# Mutating a nanobody against an ASCH domain protein

The target is an ASCH domain-containing protein from Gemmobacter sp.

Target sequence: MMVAYSFKQRFAAQIADGSKAQTVRAPRRRHARPGEMIQLYAGMRSSNCVRIAPDALCTSVEPITIVFNSEGMIVGIWIDGAMVEDMDRFALADGFESLAAMSEFWATSHGLSREFRGVLVRWVPVIRVQQ

Starting nanobody, numbered sequentially: EVQLQESGGGLVQAGGSLRLSCAASGRTSSIFAMGWFRQAPGKEREFVAEIIVYYGITYYADSVKGRFTISRDNAKNTVYLQMNSLKPEDTAVYYCAASLSGSSYEYYWGQGTQVTVSS

This is the structural model for those sequences.
């Protein structure tokens, strides 16, 4: 059964051009598995639901932990227990201009927890040729 | 259910050093972060330094970076604040604070310890 992921519109162009090929998600009953195809939508529960790209091949689903300081800034990221050394590069790969921008997005989009535990889903970038 | 006891405050000359201690007791296994805030007379309580216990990550207010160091003794559930190159503007009551796992940015507070830096 194919899993679908919905994205805020701000990420649609980056997913379509392949510059964003990962997403951090909260735990749920079923995430994709490596080797499964996934569907990528913007606004999935709205009248403006748009398919961003062709179905993509999931390559990994790994546990991720994100830790915030008292000011809400990201100060640590671990993927499958290994600390991410270059958090700025991680933020860029996740579709943000900077770690600060990622931190701000998380503050406005998620609860006030100092620690987030979930999954990092990655896929093979599906590049749509624009004419 | 977490109690915090500060110690080590006192009077020190500008340029001097002082080490604060905070011992935690009670349900210490629930502590996510421990740190220090300070409050000068007539001012609001301000953040100084914090250690995120399990991960060992430290974070400092800009006003104290390079002068203050927070550290933790895991065996004793105690955090320390080493304060070097003290300035008169560091004069305040210093409060130990602890944040618990699964909580928002709420803190348990110690009673405070006075630090006075004379010129």
């Amino acid at each position: 059964m194919m899993v679908a992921y919905s994205f805020k519109q701000r990420f649609a162009a980056q997913i379509a051009d392949g510059s964003k090929a990962q997403t951090v998600r909260a735990p749920r009953r079923r995430h994709a598995r490596p080797g499964e195809m996934i569907q990528l939508y913007a606004g999935m529960r709205s009248s403006n639901c748009v398919r961003i790209a062709p179905d993509a091949l999931c390559t990994s689903v790994e546990p991720i932990t994100i830790v915030f300081n008292s000011e809400g800034m990201i100060v640590g990221i671990w993927i499958d227990g290994a600390m991410v050394e270059d958090m700025d590069r991680f933020a860029l790969a996740d579709g943000f201009e900077s770690l600060a921008a990622m931190s701000e997005f998380w503050a406005t989009s998620h609860g006030l927890s100092r620690e987030f535990r979930g999954v990092l889903v990655r896929w093979v970038p599906v590049i749509r040729v624009q004419q | 259910e977490v109690q915090l006891q500060e110690s080590g405050g006192g009077l020190v000359q500008a340029g001097g050093s002082l080490r604060l201690s905070c011992a935690a007791s009670g349900r210490t296994s629930s502590i996510f972060a421990m740190g220090w805030f300070r409050q000068a007379p007539g001012k609001e309580r301000e953040f100084v330094a914090e250690i995120i216990v399990y991960y060992g990550i430290t974070y400092y207010a800009d006003s104290v970076k390079g002068r203050f160091t927070i550290s933790r003794d895991n065996a004793k559930n105690t955090v320390y604040l080493q304060m070097n190159s003290l300035k008169p503007e560091d004069t305040a009551v210093y409060y130990c604070a602890a944040s618990l796992s699964g909580s928002s940015y709420e803190y348990y507070w110690g009673q405070g310890t006075q630090v006075t830096v004379s010129s």

All structures here are computed, and each mutation's effect is inferred from those predictions rather than measured.

## The loops facing the target's Ser70 and Arg114

Problem. The first mutant of the nanobody carries Tyr54→Arg in CDR2, with Ser104→Arg and Glu106→Phe in CDR3. Ser104 lies against the target's Leu112, while the other two have no steady contact. What happens?

Solution. The mutant is predicted to bind better and becomes the working design. Arg104 spreads over the target's Ser70, Gly72, Leu112 and Arg114, with a backbone hydrogen bond to Leu112. The binder's Phe106 and Glu50 now meet the target's Ser70, and Phe32 reaches the target's Val67. This added contact probably outweighs Arg54's like charge near the target's Arg117, and the loosening of the binder's Tyr105 and Tyr107.

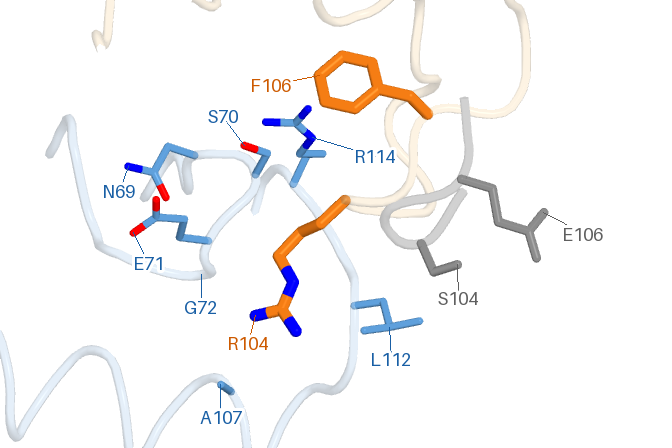
Ser104→Arg and Glu106→Phe near the target's Ser70, Leu112 and Arg114, with the old binder laid onto the new pose (old side chains gray, new orange, target residues blue). Each close-up shows one of several predicted models, with close polar atoms joined by dashes; the text follows the consensus of the predictions, so the two can differ.

Problem. Next come Ile52→Asp, Tyr55→Phe, Gly102→Pro and Phe106→Met. On the target, Ile52 touches Val67; Tyr55 covers Val67, Trp78 and Glu115 and hydrogen-bonds to Glu115 and Arg117; Gly102 grazes Leu112 and Ser113; and Phe106 meets Ser70. How does this mutant compare?

Solution. The predicted loss is large, and no reliable complex emerges. Placing a charge against a valine and removing the tyrosine's hydroxyl are both plausible causes.

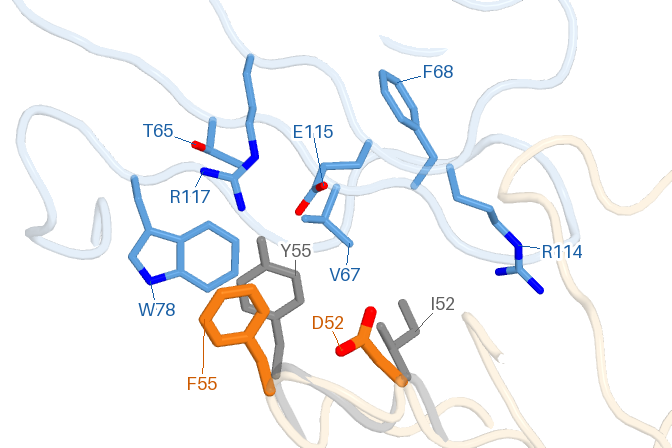
Tyr55→Phe and Ile52→Asp, laid onto the earlier pose near the target's Val67, Trp78 and Glu115.

Problem. Consider Ala33→Lys, Glu50→Val and Ser101→Pro. All three old residues face the target's Arg114: Ala33 brushes it, Glu50 forms a salt bridge, and Ser101 bonds backbone to backbone. Glu50 also hydrogen-bonds to the target's Ser70. What is the effect?

Solution. It is predicted to be strongly negative, with the binder's placement uncertain. Removing the arginine's acidic partner while adding a positive charge nearby is a likely reason.

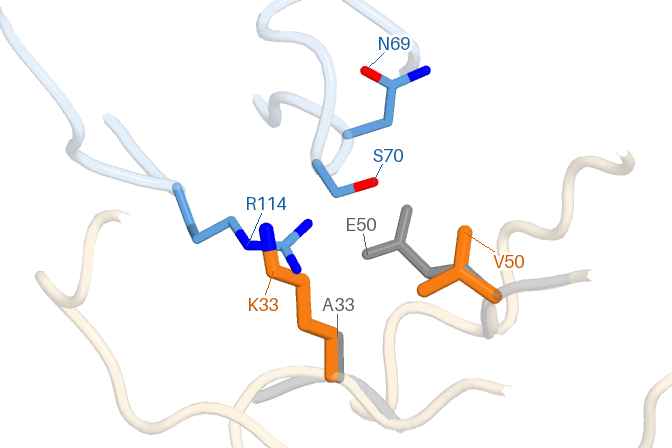
Glu50→Val and Ala33→Lys, laid onto the earlier pose beside the target's Ser70 and Arg114.

Problem. Glu50→His is combined with Phe32→Ala and Tyr105→Ile. Phe32, in CDR1, rests on the target's Val67, Arg114 and Glu115, and Tyr105 on its Leu112. Where does that lead?

Solution. This mutant is predicted to bind far worse and has no dependable pose. Histidine can hydrogen-bond but lacks glutamate's negative charge, and alanine probably leaves the aromatic ring's space empty.

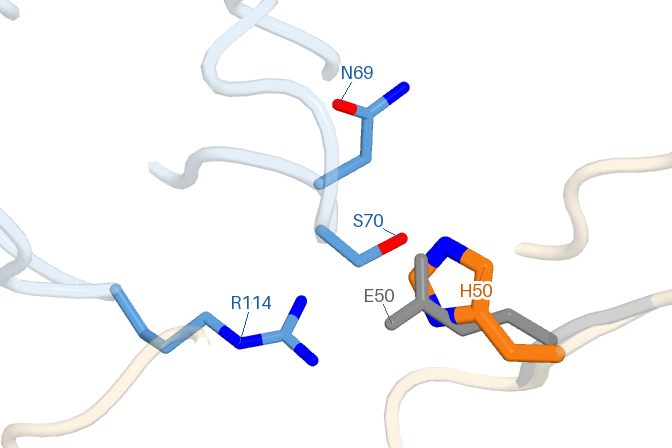
Glu50→His, laid onto the earlier pose by the target's Asn69, Ser70 and Arg114.

Problem. Take Arg54→His, Tyr55→Glu, Tyr59→Ile and Phe106→Arg. Arg54 and Tyr55 sit near the target's Arg117, Tyr59 hydrogen-bonds to its Glu71, and Phe106 touches its Ser70. What is expected?

Solution. A large predicted loss follows, without a trustworthy structure. Glu55 would bring a negative charge toward the target's Glu115, and Ile59 has no group to replace the tyrosine's hydroxyl.

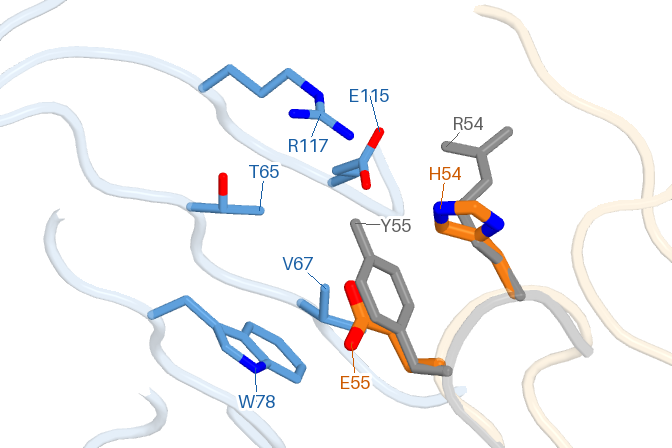
Tyr55→Glu and Arg54→His, laid onto the earlier pose near the target's Trp78, Glu115 and Arg117.

## CDR3 and the flank of CDR2

Problem. This mutant has Phe32→Met, Leu100→Gly, Ser101→Ala and Arg104→Tyr. Phe32, Leu100 and Ser101 all meet the target's Arg114, Leu100 only lightly, while Arg104 stretches from Ser70 to Arg114 on the target. How does it fare?

Solution. The predicted effect is negative. Ala101 keeps the backbone bond, and Tyr104 retains much of the arginine's footprint. However, Tyr104 trades packing against the target's Arg114 for a backbone hydrogen bond, and Met32 misses the target's Val67. Thinner packing may explain the loss.

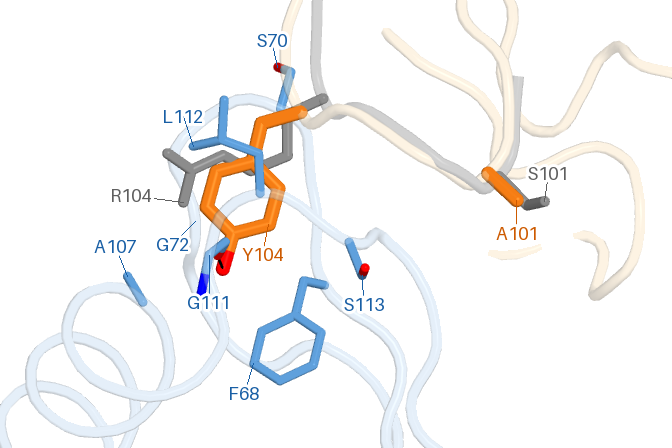
Arg104→Tyr and Ser101→Ala near the target's Ser70, Gly72 and Leu112.

Problem. What follows from Arg54→Asn, Tyr59→Lys, Ser101→Gln and Phe106→Asp? The old residues face the target's Arg117, Glu71, Arg114 and Ser70, respectively.

Solution. Predicted binding falls sharply. Lys59 only skims the target's Asn69 and Glu71, forming no salt bridge despite its charge. Gln101 loses the backbone bond, and Asn54 and Asp106 make no lasting contact. Losing the tyrosine's well-placed ring and hydroxyl probably contributes.

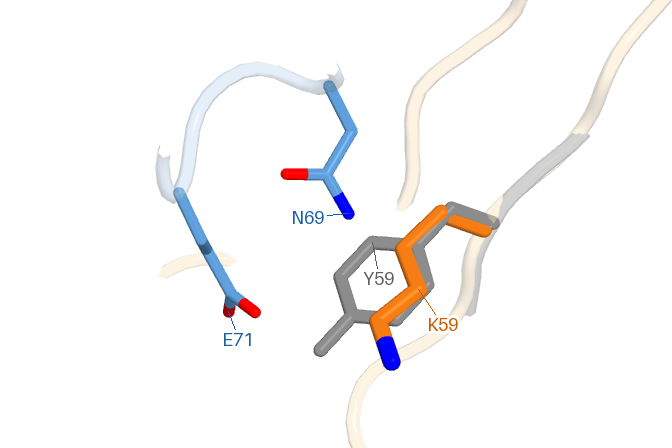
Tyr59→Lys beside the target's Asn69 and Glu71.

Problem. Now try Ile52→Val, Ile57→Thr and Tyr105→Phe. On the target, Ile52 contacts Val67, Ile57 contacts Val75 and Trp78, and Tyr105 contacts Leu112. Which way does the prediction move?

Solution. The mutant is predicted to bind much worse. Each new residue keeps its predecessor's partners, and Glu50 adds the target's Asn69, so the contacts do not explain the result. Smaller side chains at 52 and 57 may cover the hydrophobic patch less well.

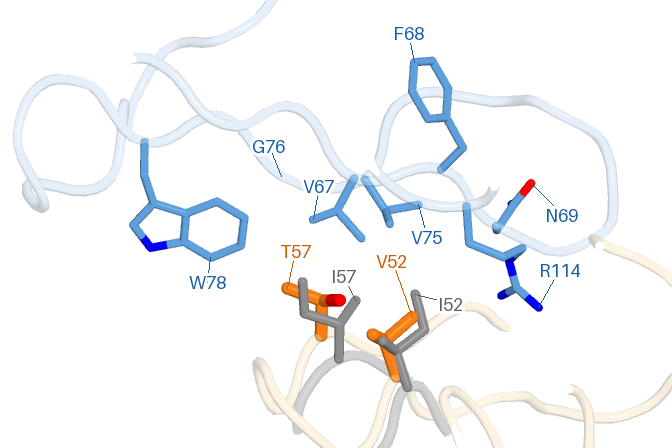
Ile57→Thr and Ile52→Val against the target's Val67, Val75 and Trp78.

Problem. The next set is Ala33→Trp, Ile57→Phe, Tyr59→Leu and Ser103→Phe. Ala33 grazes the target's Arg114, and Ser103's backbone hydrogen-bonds to it. Ile57 and Tyr59 lie on the target's Val75 and Glu71, respectively. What results?

Solution. There is a large predicted loss and no convincing pose. The new rings may crowd the interface, and leucine cannot supply the tyrosine's hydrogen bond.

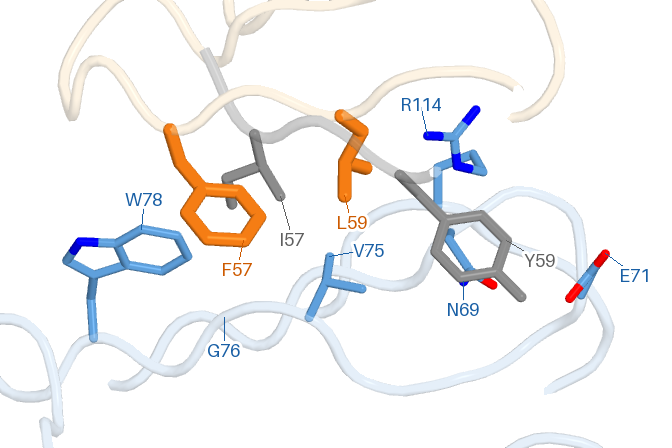
Ile57→Phe and Tyr59→Leu near the target's Glu71, Val75 and Trp78.

Problem. Arg104→Ser restores a starting residue, alongside Arg54→Ser, Leu100→Val and Ser101→Glu. Arg54 is near the target's Arg117, and the three CDR3 residues all meet its Arg114. What is the outcome?

Solution. The predicted effect is negative. Ser104 touches only the target's Arg114, and the other new residues hold no steady contact. Phe32 also leaves the target's Val67, and Tyr105 its Leu112. The shrunken footprint is the likely cause, and removing the like charge at 54 does not make up for it.

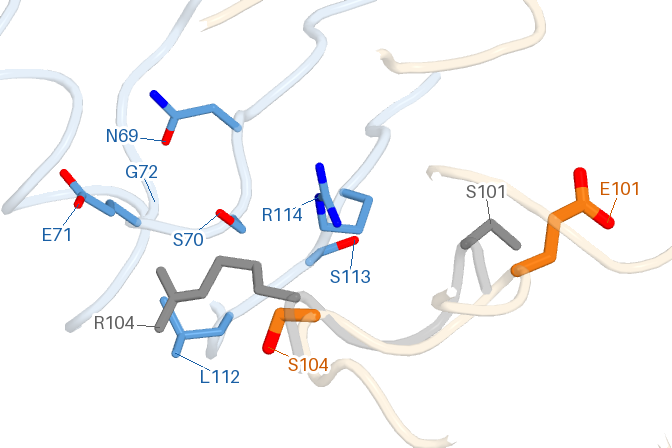
Arg104→Ser and Ser101→Glu by the target's Ser70, Leu112 and Arg114.

## The binder's Glu50 and the target's Val67 patch

Problem. Glu50→Phe joins Tyr55→Trp, Gly102→Asn and Arg104→Tyr. Glu50 pairs with the target's Arg114, Tyr55 covers its Val67 and Trp78, and Gly102 and Arg104 border its Leu112. How does this combination do?

Solution. It is predicted to bind far worse, and its position on the target is unresolved. An earlier mutant with Tyr104 kept its pose, so the lost salt bridge or the bulkier Trp55 is more suspect.

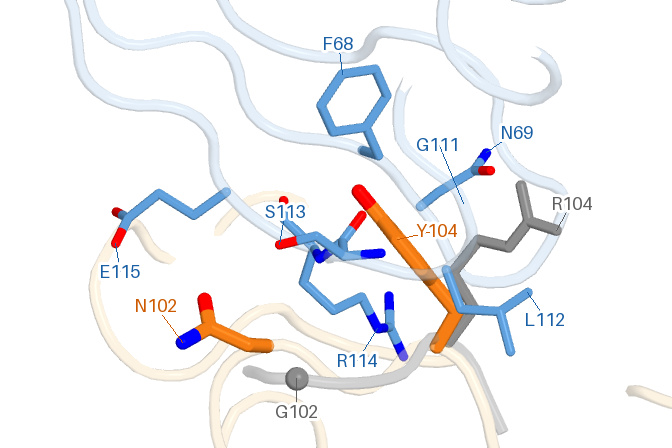
Arg104→Tyr and Gly102→Asn, laid onto the earlier pose along the target's Leu112, Ser113 and Arg114.

Problem. Suppose the mutations are Phe32→Asn, Glu50→Tyr, Tyr55→Met and Tyr59→His. Phe32 and Tyr55 share the target's Val67 and Glu115, while Glu50 and Tyr59 bond to its Ser70 and Glu71, respectively. What happens?

Solution. The predicted loss is severe, with no credible complex. Three contacting aromatic residues and the salt bridge change together, so none can be singled out.

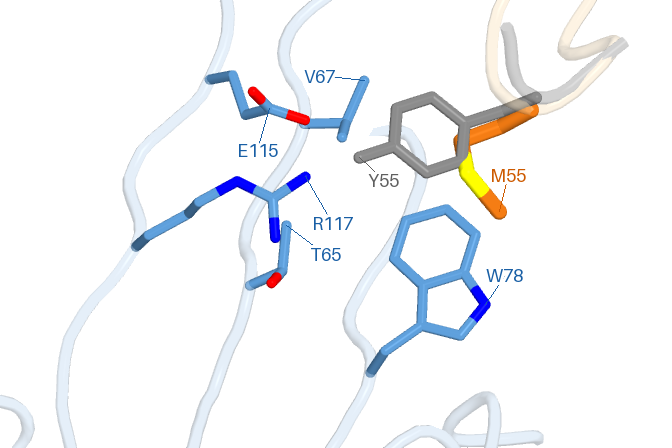
Tyr55→Met, laid onto the earlier pose near the target's Val67, Trp78 and Glu115.

Problem. Another mutant has Ala33→Leu, Glu50→Ser, Tyr55→His and Ser103→Asn. Ala33, Glu50 and Ser103 surround the target's Arg114, and Tyr55 bonds to its Glu115 and Arg117. What is predicted?

Solution. The effect is strongly negative, and the pose is again unreliable. Serine and histidine are polar, but they are shorter than the residues they replace and may not reach the same partners.

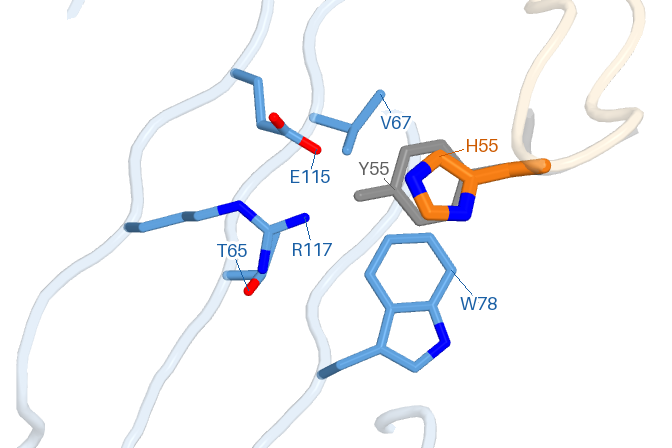
Tyr55→His, laid onto the earlier pose among the target's Trp78, Glu115 and Arg117.

Problem. Phe32→Gln comes with Glu50→Leu, Ile52→Leu and Phe106→Leu. Phe32 and Ile52 touch the target's Val67, and Glu50 and Phe106 its Ser70. How does the mutant compare?

Solution. It is predicted to bind much worse and finds no settled placement. Leucine is close to glutamate in size but offers neither charge nor hydrogen bonds, which probably matters beside the target's Ser70 and Arg114.

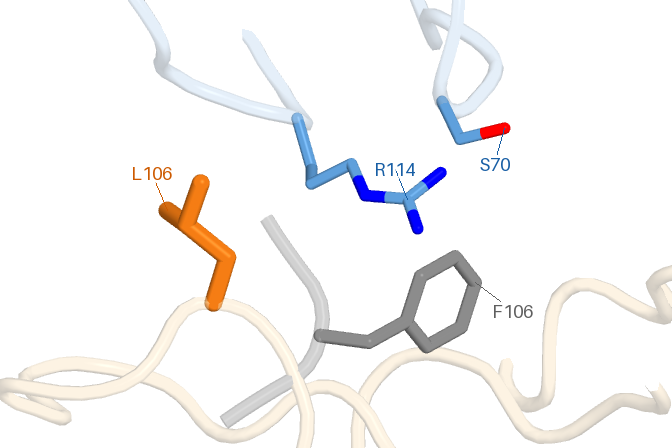
Phe106→Leu, laid onto the earlier pose near the target's Ser70 and Arg114.

Problem. What about Ala33→Glu, Ile52→Trp, Gly102→Trp and Phe106→Asp? Ala33 and Gly102 lightly touch the target's 112–114 loop, Ile52 meets its Val67, and Phe106 its Ser70.

Solution. The result is a large predicted loss with no reliable pose. An extra acid near the target's Arg114 might seem attractive, but it and the tryptophans may simply lack room.

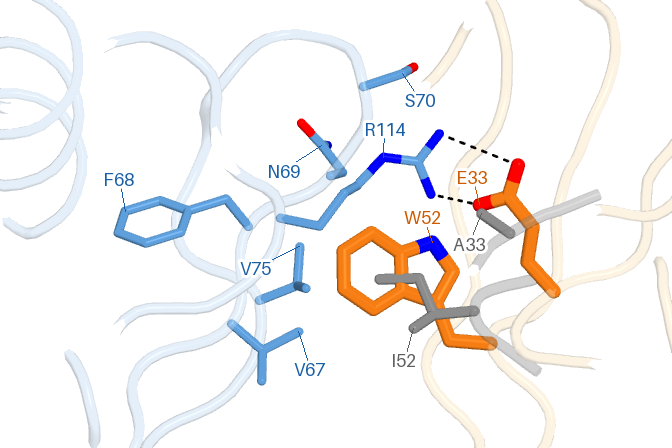
Ile52→Trp and Ala33→Glu near the target's Val67 and Arg114.

## Around the target's 111–115 stretch

Problem. Consider Val53→Leu, Ser99→Val, Ser103→Arg and Tyr105→Asp. Val53 has no steady contact, Ser99 and the backbone of Ser103 hydrogen-bond to the target's Arg114, and Tyr105 rests on its Leu112. What is the effect?

Solution. A predicted gain makes this the working design, and all four mutations are carried forward. Val99 packs against the target's Arg114, Arg103 bonds to it backbone to backbone, and Arg104's backbone adds a hydrogen bond to it. Leu53 and Asp105 have no lasting contact. Ser101 loses its backbone bond, Phe32 leaves the target's Val67, and Tyr55 releases its Arg117. A better fit of CDR3 around the target's Arg114 may outweigh these losses, though no mutation is tested alone.

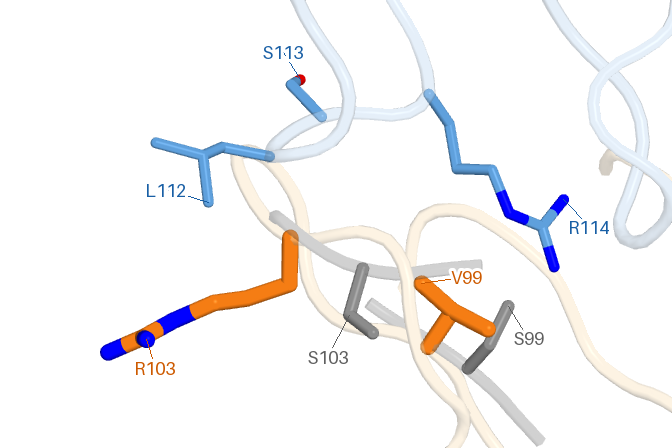
Ser103→Arg and Ser99→Val beside the target's Leu112, Ser113 and Arg114.

Problem. This working design receives Phe32→His, Tyr55→Gln, Tyr59→Met and Val99→Gly. On the target, Phe32 covers Arg114 and Glu115; Tyr55 meets Val67, Trp78 and Glu115; Tyr59 meets Asn69 and Glu71; and Val99 touches Arg114. What follows?

Solution. The mutant is predicted to bind far worse. Gln55 still bonds to the target's Glu115 but loses its Val67. His32 drops the target's Glu115, Met59 exchanges the target's Glu71 for Val75, and Gly99 hardly reaches the target. Phe106 regains the target's Ser70, yet the lost packing and hydrogen bonding apparently count for more.

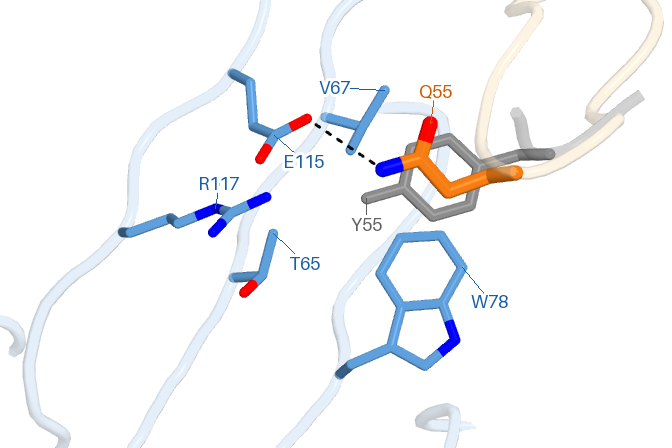
Tyr55→Gln near the target's Val67, Trp78 and Glu115.

Problem. Take Ala33→Ser, Arg54→Lys and Arg104→Lys. Ala33 brushes the target's Arg114, Arg54 sits near its Arg117, and Arg104 now bonds to its Arg114 and the backbone of its Gly111. How does the prediction change?

Solution. The predicted effect is negative, even though Lys54 gains a salt bridge with the target's Glu115. Lys104 loses the Gly111 bond, perhaps because lysine lacks arginine's broad hydrogen-bonding head. Val99 and Arg103 also loosen from the target's Arg114, and Glu50 no longer packs against its Ser70.

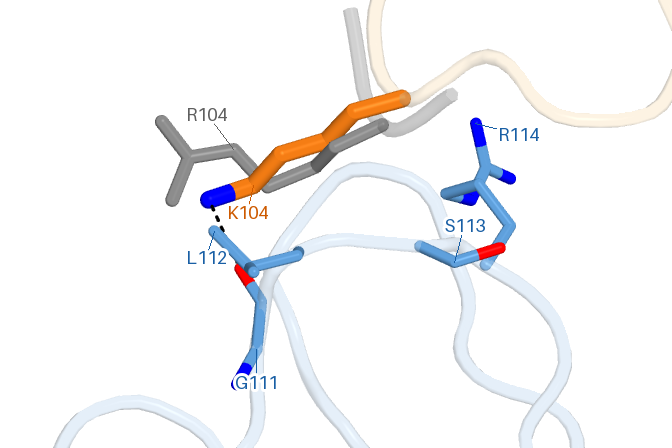
Arg104→Lys along the target's Gly111, Leu112, Ser113 and Arg114.

## What this target wants from a binder

The best design carries Val53→Leu, Tyr54→Arg, Ser99→Val, Ser103→Arg, Ser104→Arg, Tyr105→Asp and Glu106→Phe. It is predicted to bind far better than the start, with moderate confidence in the modelled interface.

Final sequence: EVQLQESGGGLVQAGGSLRLSCAASGRTSSIFAMGWFRQAPGKEREFVAEIILRYGITYYADSVKGRFTISRDNAKNTVYLQMNSLKPEDTAVYYCAAVLSGRRDFYYWGQGTQVTVSS

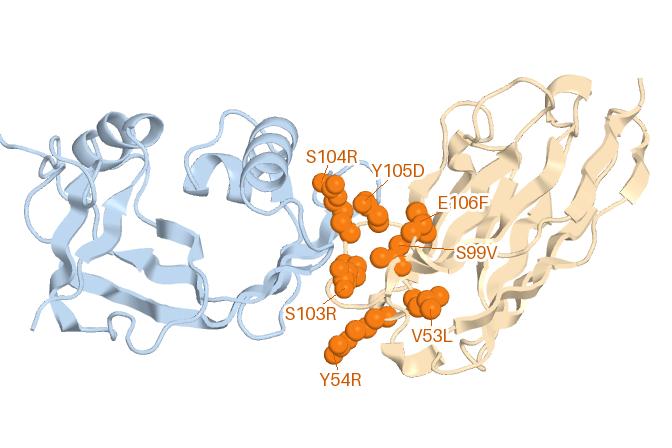
The final complex, with the target pale blue, the binder pale orange and side chains that differ from the start as orange spheres.

Because the mutations come in groups, preferences at single positions are inferences. The predictions favor a binder that surrounds the target's Arg114, with Glu50 supplying a salt bridge, Phe32 and Val99 packing against it, and the backbone at 103 and 104 providing hydrogen bonds. Glu50 also holds the target's Ser70, and arginine is favored at 104, where it reaches the target's Gly111.

For the hydrophobic patch formed by the target's Val67, Val75 and Trp78, the predictions favor Ile52, Ile57 and the ring of Tyr55. Tyrosines at 55 and 59 combine packing with hydrogen bonds to the target's Glu115 and Glu71, respectively.

The predictions disfavor replacing Glu50, giving up Phe32 or either of those tyrosines, resizing the isoleucines, and adding bulk at Ala33 or Gly102. A new salt bridge at the edge is not expected to compensate for a looser hold on the target's Arg114.